The target is a stress-response A/B barrel domain-containing protein from Microbacteriaceae, possibly one domain of it: MAVRHIVSWKMNGETAEVRAHQATEIAEALRALPATVPGILALDVHLNELNAEANWDLVLVSDHADQAALDVYATHPDHLEVVALVKERSAGRAGVDFEV

The starting binder is a nanobody of 121 residues, numbered sequentially along its chain: EVQLVESGGGLVQAGGSLRLSCAASGRSISEYGSGWFRQAPGKERTFVARILRIAGLTYYADSVKGRFTISRDNAKNTVYLQMNSLKPEDTAIYYCAAIDPEDGNTDYDYWGQGTQVTVSS

Predicted complex (target, then binder):
Amino acid sequence: MAVRHIVSWKMNGETAEVRAHQATEIAEALRALPATVPGILALDVHLNELNAEANWDLVLVSDHADQAALDVYATHPDHLEVVALVKERSAGRAGVDFEV
Amino acid sequence: EVQLVESGGGLVQAGGSLRLSCAASGRSISEYGSGWFRQAPGKERTFVARILRIAGLTYYADSVKGRFTISRDNAKNTVYLQMNSLKPEDTAIYYCAAIDPEDGNTDYDYWGQGTQVTVSS
Repeated sequence: MAVRHIVSWKMNGETAEVRAHQATEIAEALRALPATVPGILALDVHLNELNAEANWDLVLVSDHADQAALDVYATHPDHLEVVALVKERSAGRAGVDFEV
Repeated sequence: EVQLVESGGGLVQAGGSLRLSCAASGRSISEYGSGWFRQAPGKERTFVARILRIAGLTYYADSVKGRFTISRDNAKNTVYLQMNSLKPEDTAIYYCAAIDPEDGNTDYDYWGQGTQVTVSS
């Protein structure tokens, strides 16, 4: 069964402008993953555009062929390179995975 | 197991240019995320530029954006830092560094010896 992977991040910048720039950098790296990571059926990244005082800064929505494909994604060296970029910029992460 | 050797440092007038080279050996530089760091006298080592394995994406410190360009030539197994519009505050020892994400590391583990860049006013 296909798996939908949703992750939101809160950036650690002190202003909304800095947080938006951080989110843009991470979004660029995430969007590059489908070219090199197998098993990604879809990958969309959206920056927060409204209610910045209440909301986190970006969201990833990706679909994977099954749990094994998600595991390949999660442990893939290219994804881990993005994780390193995120660790420098993130103040929080929330994830939800479910079958579709 | 990758070894990194920097070259191309020297003395240059303010406003001038230099290109630093980081030659890799032992393994292909394409297997690593690469970066340049610098250390001014009496200061901590600071980030300058990074080039990812993924898509060759590049990231820069604010102080060098628009003036410095990191690039990678996989055929020559070399990472470059093109430094334009140099300022006296760019004076530092410049280090090449690499990280292997397949080791599960998220920090740079491989470092060169450094090359001195001196910018005179």

The site lies on the target's helices, spanning His21 to Thr36 and Thr75 to Arg89. It mixes acidic residues (Glu25, Glu28, Asp78, Glu81, Glu88) and basic ones (Lys87, Arg89) with nonpolar surface, including Ala32, Pro77, Leu80, Ala84 and Leu85. All structures and changes in binding are computed, and none has been checked by measurement. Each round makes substitutions in the baseline, the best binder so far.

## Round 1

What happens with G33D in CDR1 and L52I in CDR2?

Predicted binding is reduced, and the starting design remains the baseline. The binder's Gly33 grazes target Glu81, while its Leu52 rests against that residue. The variant cannot be placed reliably, but aspartate may repel the glutamate, and isoleucine branches closer to the backbone, which may alter the fit.

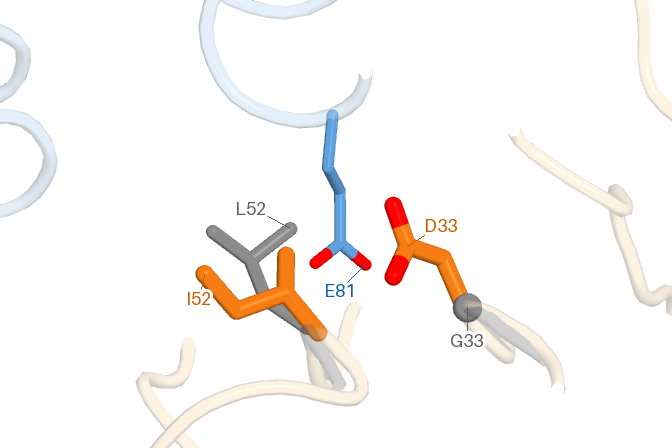
L52I and G33D near target Glu81, laid onto the earlier pose, with old side chains gray, new ones orange and target residues blue. Each close-up shows one of several predicted models, with close polar atoms joined by dashes; the discussion ignores those that don't recur across predictions.

## Round 2

How does the binder fare with R53K in CDR2 and P101A in CDR3?

It is inferior by the score. Arg53 forms a salt bridge with target Asp78 and a backbone hydrogen bond to Glu81, and the binder's Pro101 lies against target Pro77. Lysine keeps the charge but lacks arginine's broad hydrogen-bonding head, while alanine offers less surface. Either could matter, as no dependable pose emerges.

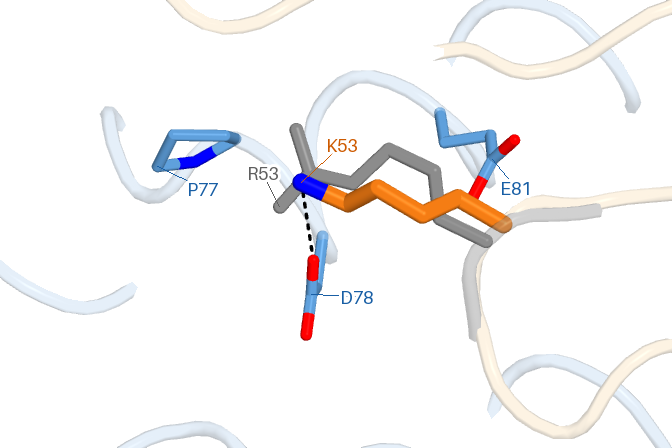
R53K beside target Pro77, Asp78 and Glu81.

## Round 3

What follows from R50N in CDR2 with P101F, T106G and D109N in CDR3?

Predicted binding is greatly improved, and all four carry forward into a new baseline. Proline at 101 meets only target Pro77, whereas phenylalanine also covers Leu80 and Glu81, plausibly burying more nonpolar surface. Gly106 gives up threonine's hydrogen bond to target Lys87 and skims the helix, while the binder's Asn105 backbone bonds to that lysine.

Replacing Arg50 sacrifices a salt bridge with target Glu88 but removes a positive charge near target Arg89. Position 109 has no lasting contact before or after, and the binder's Tyr59 switches its hydrogen bond from the backbone of target Glu25 to Glu28. No single substitution can be given the credit.

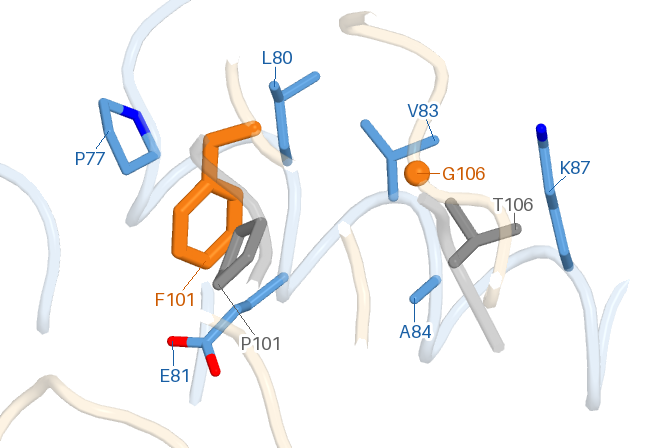
T106G and P101F along target Pro77, Leu80, Glu81, Ala84 and Lys87.

## Round 4

What do F101L, G104S, G106F and D107S, all in CDR3, do together?

They sharply reduce predicted binding. The loop loses its aromatic ring at 101 and the charge with which Asp107 pairs with target Lys87. Two glycines close to target Leu80 also acquire side chains. Crowding is possible, though the pose is too uncertain to show it.

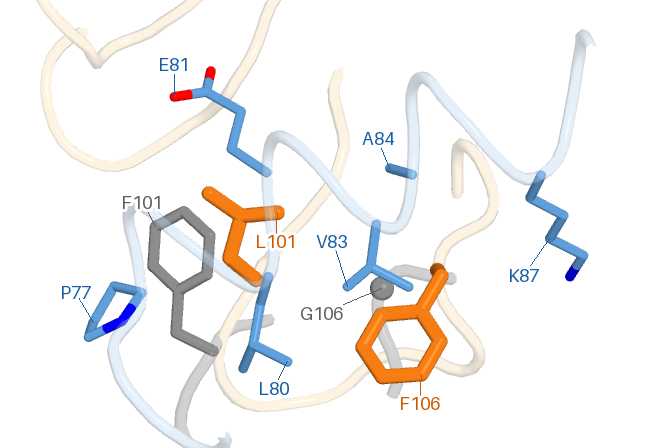
G106F and F101L with target Pro77, Leu80, Val83 and Lys87.

## Round 5

Where do G33A, I54L, Y59F and G106Q leave the design?

They leave it far inferior by the score. The binder's Ala33 still only brushes target Glu81, and its Leu54 adds contact with target Ala29 and a backbone hydrogen bond to Glu81. However, Phe59 has no hydroxyl for target Glu28, Gln106 finds no stable partner, and the binder's Lys65 loses its salt bridge to target Glu25. These polar losses may outweigh the gains.

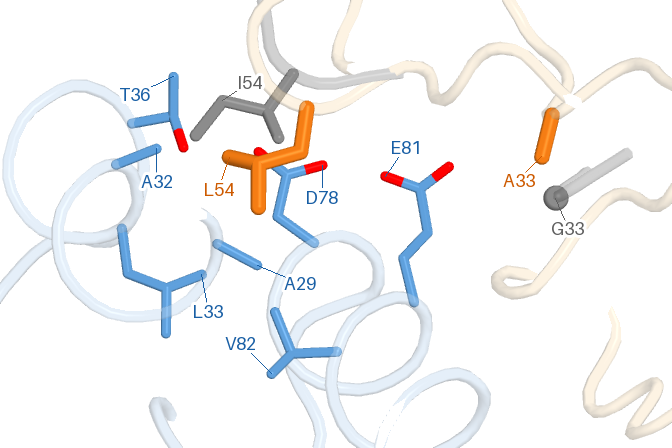
I54L and G33A near target Ala29, Ala32, Leu33, Asp78 and Glu81.

## Round 6

How do R53H and F101N affect the binder?

Predicted binding is greatly reduced, and the complex has no trustworthy arrangement. Histidine is shorter than arginine and mostly neutral, so it is unlikely to keep the salt bridge to target Asp78. Small, polar asparagine seems a poor replacement for a ring lying across target Pro77 and Leu80.

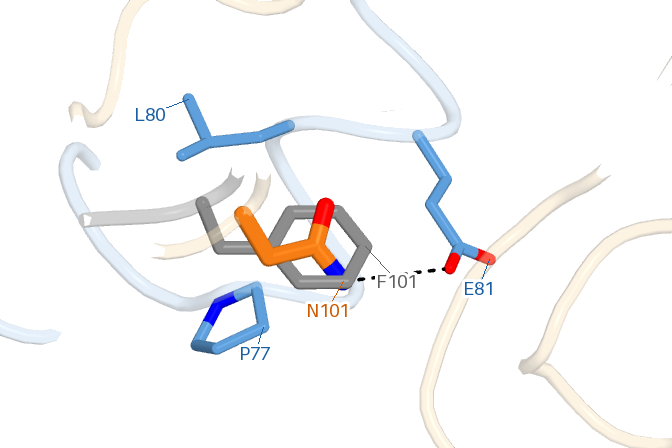
F101N beside target Pro77, Leu80 and Glu81.

## Round 7

What comes of N105G and D107N in CDR3?

The variant is far inferior by the score. Both original residues engage target Lys87, Asn105 through its backbone and Asp107 through its charge. The model cannot settle on a pose, but glycine may loosen the loop just as asparagine removes the attraction to the lysine.

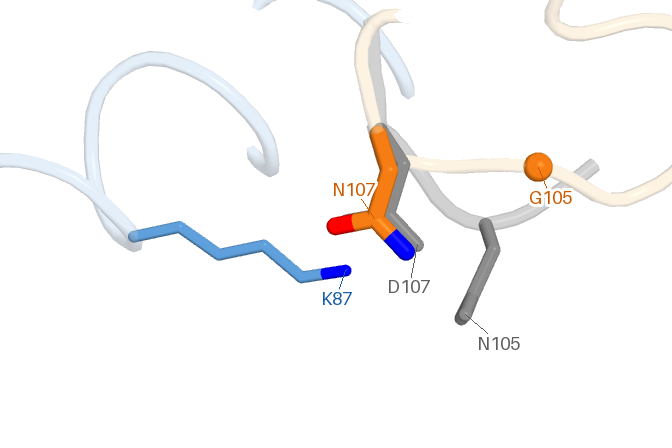
N105G and D107N near target Lys87, laid onto the earlier pose.

## Round 8

What is the effect of F101V with Y108S?

Predicted binding is again much reduced. Two aromatic side chains in CDR3 shrink: Phe101, which spans target Pro77, Leu80 and Glu81, and Tyr108, which lightly touches target Ala84. Lost surface is a likely cause, although the variant's placement is unreliable.

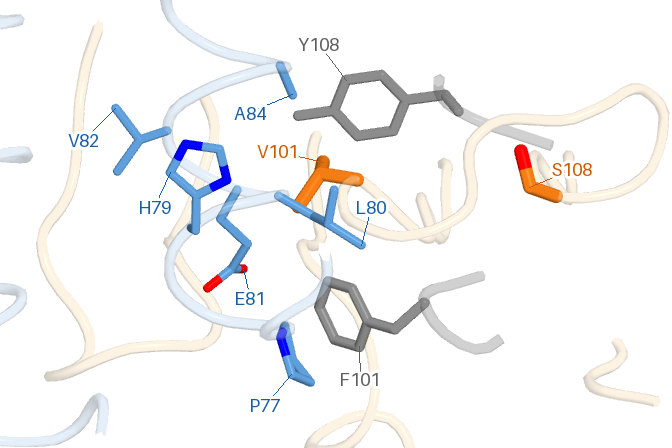
F101V and Y108S laid onto the earlier pose, near target Pro77, Leu80, Glu81 and Ala84.

## Round 9

What if F101P and G106T restore two starting residues?

The result is far inferior by the score. Pro101 reaches only target Pro77, and although Thr106 regains its hydrogen bond to target Lys87, the binder's Asn105 and Tyr59 lose their bonds to target Lys87 and Glu28. Since Asn50 and Asn109 are still present, Phe101, Gly106 or both appear important to the gain in round 3.

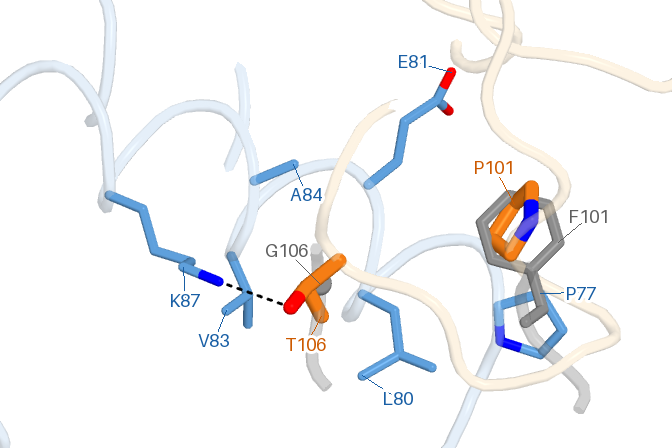
G106T and F101P along target Pro77, Leu80, Val83 and Lys87.

## Round 10

How does the design respond to L52N, I54D, Y59R and G106P?

Its predicted binding is heavily reduced, with no credible pose. Three CDR2 residues that lie against the target become more polar. Notably, aspartate replaces Ile54 beside target Ala32, Leu33 and Asp78, where a negative charge is probably unwelcome. Proline at 106 may also restrict the shape of CDR3.

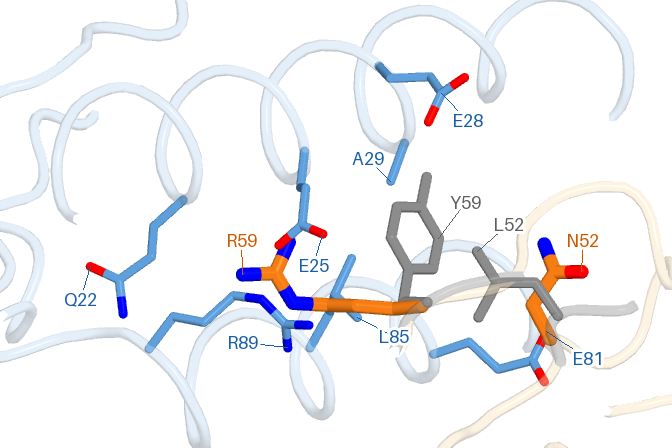
Y59R and L52N laid onto the earlier pose, near target Glu25, Glu28, Glu81 and Leu85.

## Round 11

What do S28T in CDR1 and G104R in CDR3 bring?

Predicted binding is improved, and both enter the baseline. Gly104 only skims target Leu80, whereas the long arginine reaches target Thr75, though the binder's Asn105 loses its backbone bond to target Lys87. Binder position 28 makes no sustained contact as serine or threonine. Arg104 is therefore the likelier contributor, but it is not tested alone.

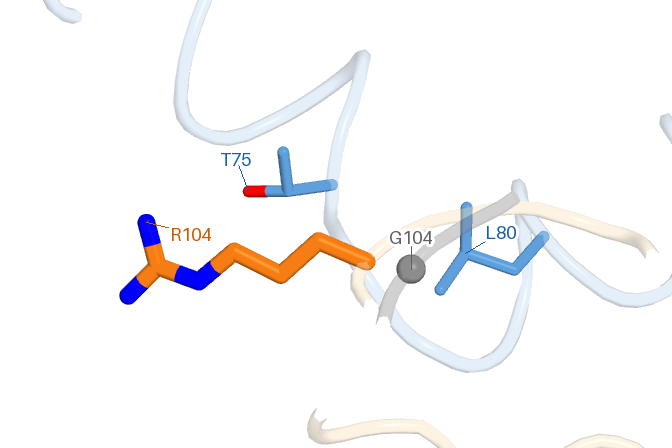
G104R with target Thr75 and Leu80.

## Round 12

How do L52G and N105Y compare with this baseline?

They are far inferior by the score. Glycine removes the side chain that rests on target Glu81, and tyrosine adds bulk where Asn105 just grazes target Leu80. A gap in one loop or crowding in the other could be responsible, but the pose is unresolved.

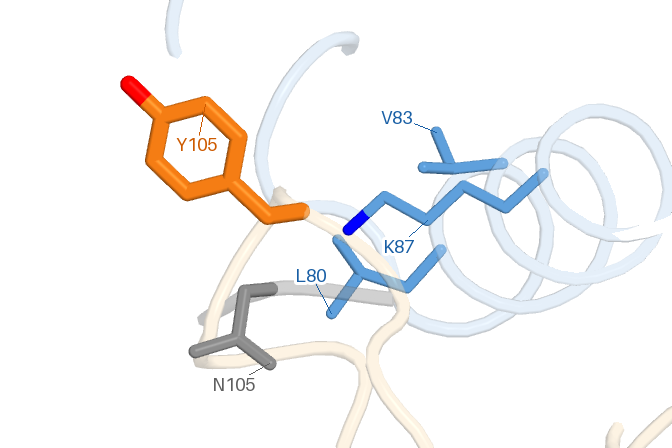
N105Y laid onto the earlier pose, near target Leu80, Val83 and Lys87.

## Round 13

What results from F101Y and N105F in CDR3?

Predicted binding is strongly reduced. Tyr101 keeps target Pro77 but loses Leu80 and Glu81, and the binder's Tyr108 loses its contact with target Ala84. New backbone hydrogen bonds, from Phe105 to target Lys87 and Gly33 to target Glu81, do not compensate. The added hydroxyl or the neighboring ring may shift the loop.

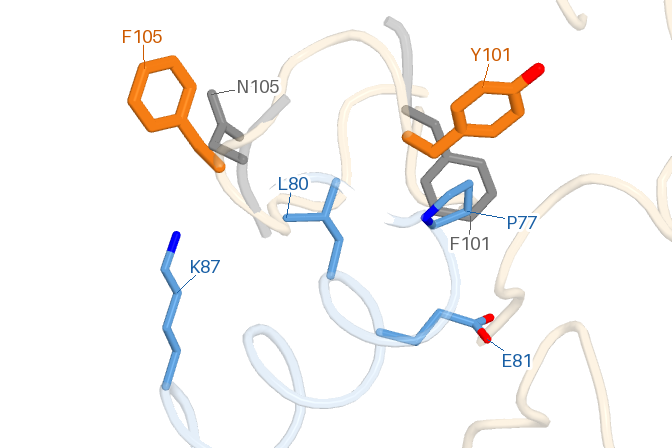
F101Y and N105F with target Pro77, Leu80, Glu81 and Lys87.

## Round 14

What about N105S together with G106I?

This pair is inferior by the score. Ser105 has no consistent partner, while Ile106 presses against target Leu80, Val83, Ala84 and Lys87, which glycine only skims. Elsewhere, some contacts form, but the binder's Phe37, Arg53 and Ile54 lose touch with target Glu88, Pro77 and Ala32, respectively. Filling this space may displace the rest of the binder.

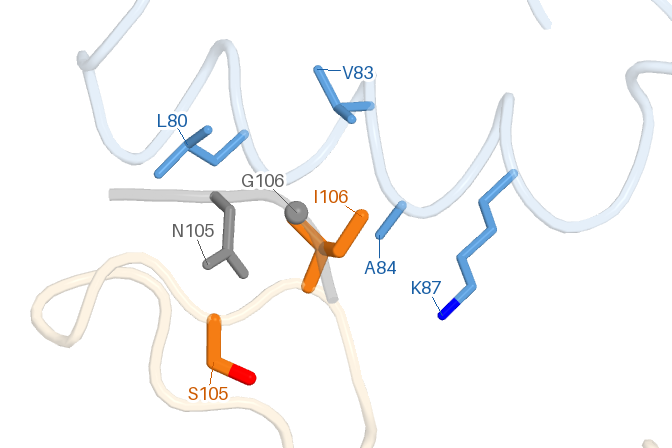
G106I and N105S beside target Leu80, Val83, Ala84 and Lys87.

## Round 15

How do I54K and Y59V in CDR2 turn out?

Predicted binding is reduced by a wide margin. Lys54 meets target Thr36 instead of Ala32 and Asp78, and forms no salt bridge despite its charge. Val59 retains contact with target Glu25 and Leu85, but its side chain cannot hydrogen bond to Glu28. Both losses plausibly contribute.

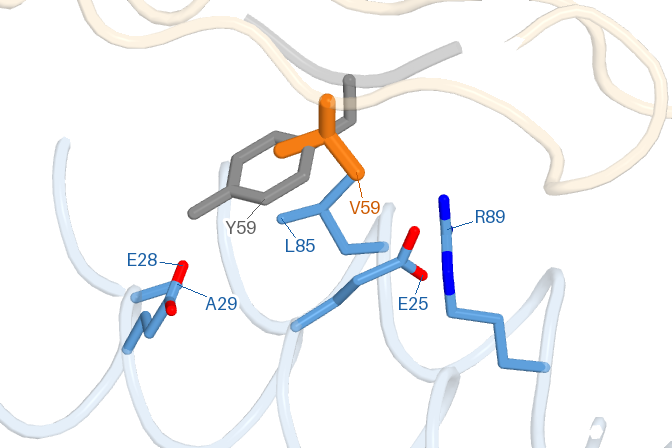
Y59V near target Glu25, Glu28 and Leu85.

## Round 16

What changes with L52T and Y59L?

The design becomes far inferior by the score and cannot be positioned with confidence. Threonine offers target Glu81 a shorter side chain to lean on. Leucine at 59 is hydrophobic enough for target Leu85, but lacks tyrosine's reach and hydroxyl, which may be what this position needs.

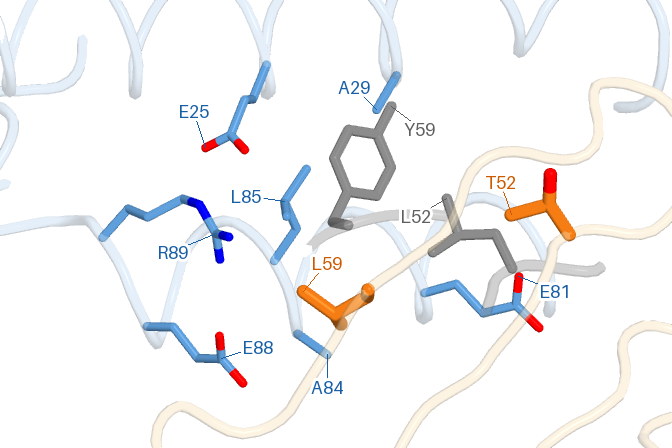
Y59L and L52T with target Glu25, Glu81 and Leu85.

## Round 17

What happens under Y59F in CDR2 and D107N in CDR3?

Predicted binding is greatly reduced. Phe59 still lies against target Glu25 and Leu85 but loses the bond to Glu28, and Asn107 holds target Lys87 by a hydrogen bond in place of a salt bridge. The binder's Lys65 also releases target His21 and Glu25. With side-chain shapes nearly preserved, the polar interactions appear to matter.

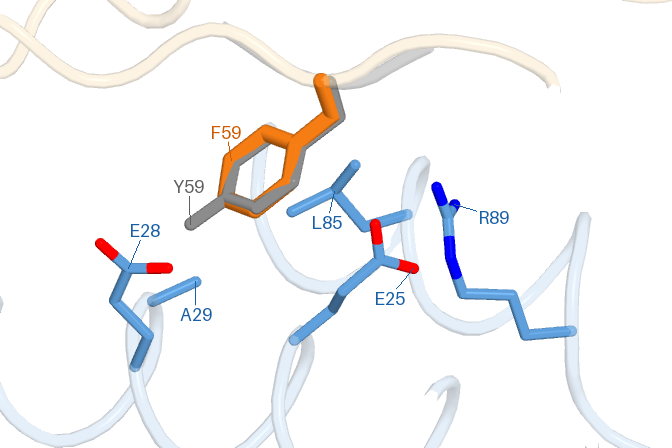
Y59F beside target Glu25, Glu28 and Leu85.

## Round 18

Where do N105K and G106A stand against the baseline?

They stand far below it by the score. Lys105 makes no persistent contact and brings a positive charge to a loop facing target Lys87. Ala106 settles against target Leu80, Val83 and Ala84, but the binder's Tyr108 loses Ala84. These small contact changes do not fully explain so large a drop.

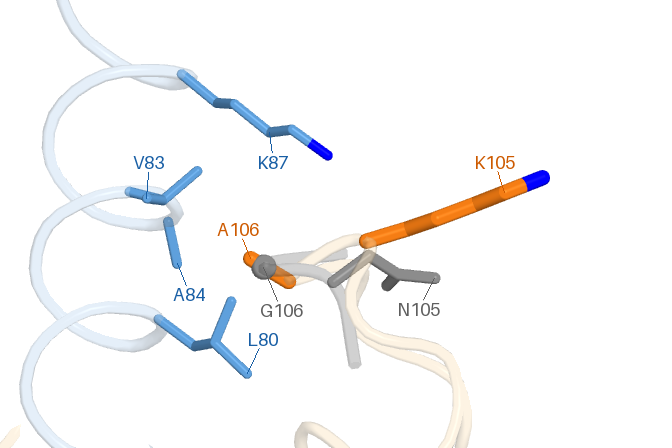
G106A and N105K near target Leu80, Val83, Ala84 and Lys87.

## Round 19

What do I99R and Y108I in CDR3 produce?

Predicted binding is markedly reduced. Ile99 lightly touches target Leu80 and Ala84, whereas arginine forms a salt bridge with target Glu88. Yet Ile108 lacks tyrosine's contact with target Ala84, and the binder's Phe37, Tyr59 and Lys65 lose their respective interactions with target Glu88, Glu28 and Glu25. The new bridge seems insufficient to offset this rearrangement.

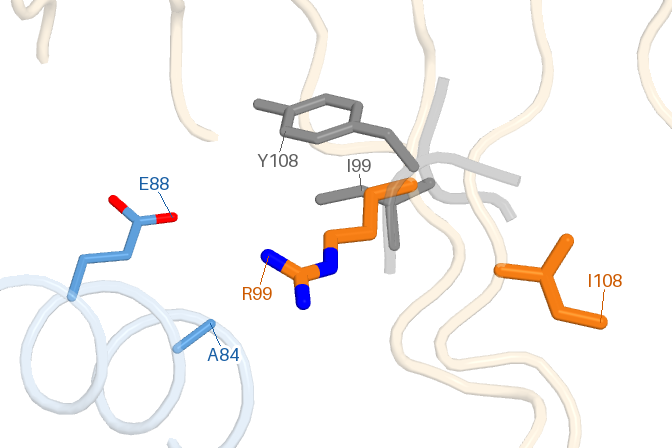
I99R and Y108I with target Ala84 and Glu88, the old binder laid onto the new pose.

## The resulting design

The best design comes from round 11 and carries S28T, R50N, P101F, G104R, T106G and D109N. Its predicted binding is far superior to the start, with a confidently modelled interface.

Its sequence is: EVQLVESGGGLVQAGGSLRLSCAASGRTISEYGSGWFRQAPGKERTFVANILRIAGLTYYADSVKGRFTISRDNAKNTVYLQMNSLKPEDTAIYYCAAIDFEDRNGDYNYWGQGTQVTVSS

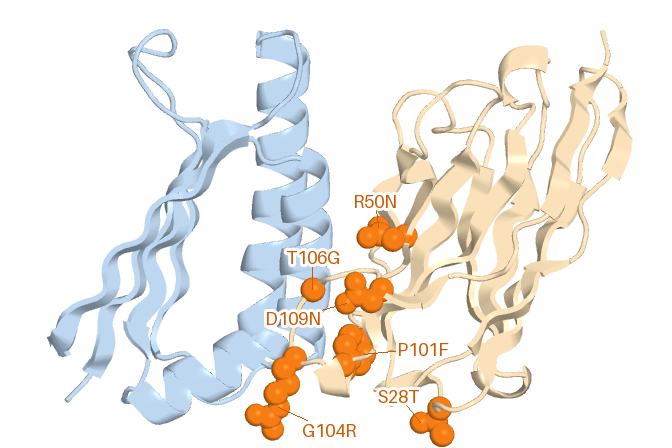
The whole final complex, with the target pale blue, the binder pale orange and side chains that differ from the start as orange spheres.

In CDR3, the predictions favor phenylalanine at 101 across target Pro77, Leu80 and Glu81, with glycine at 106 leaving room for the helix. They also favor Arg104 reaching target Thr75, negatively charged Asp107 opposite target Lys87, and aromatic Tyr108 against target Ala84.

In CDR2, they favor Leu52 against target Glu81, Arg53 paired with target Asp78, and nonpolar Ile54 beside target Ala32. Tyr59 supplies both a ring for target Glu25 and Leu85 and a hydroxyl for Glu28, which the binder's Leu57 also touches. The framework completes the interface, with Phe37 and Phe47 against target Glu88, and Lys65 bonding to target His21 and Glu25.

Because substitutions always come in groups, each preference is an inference. The predictions argue against shrinking or adding polarity to binder position 101, enlarging 106, replacing Asn105, charging 54, neutralizing 107 or removing the hydroxyl at 59. On this target, they give little reward to a new contact that comes at the expense of established ones.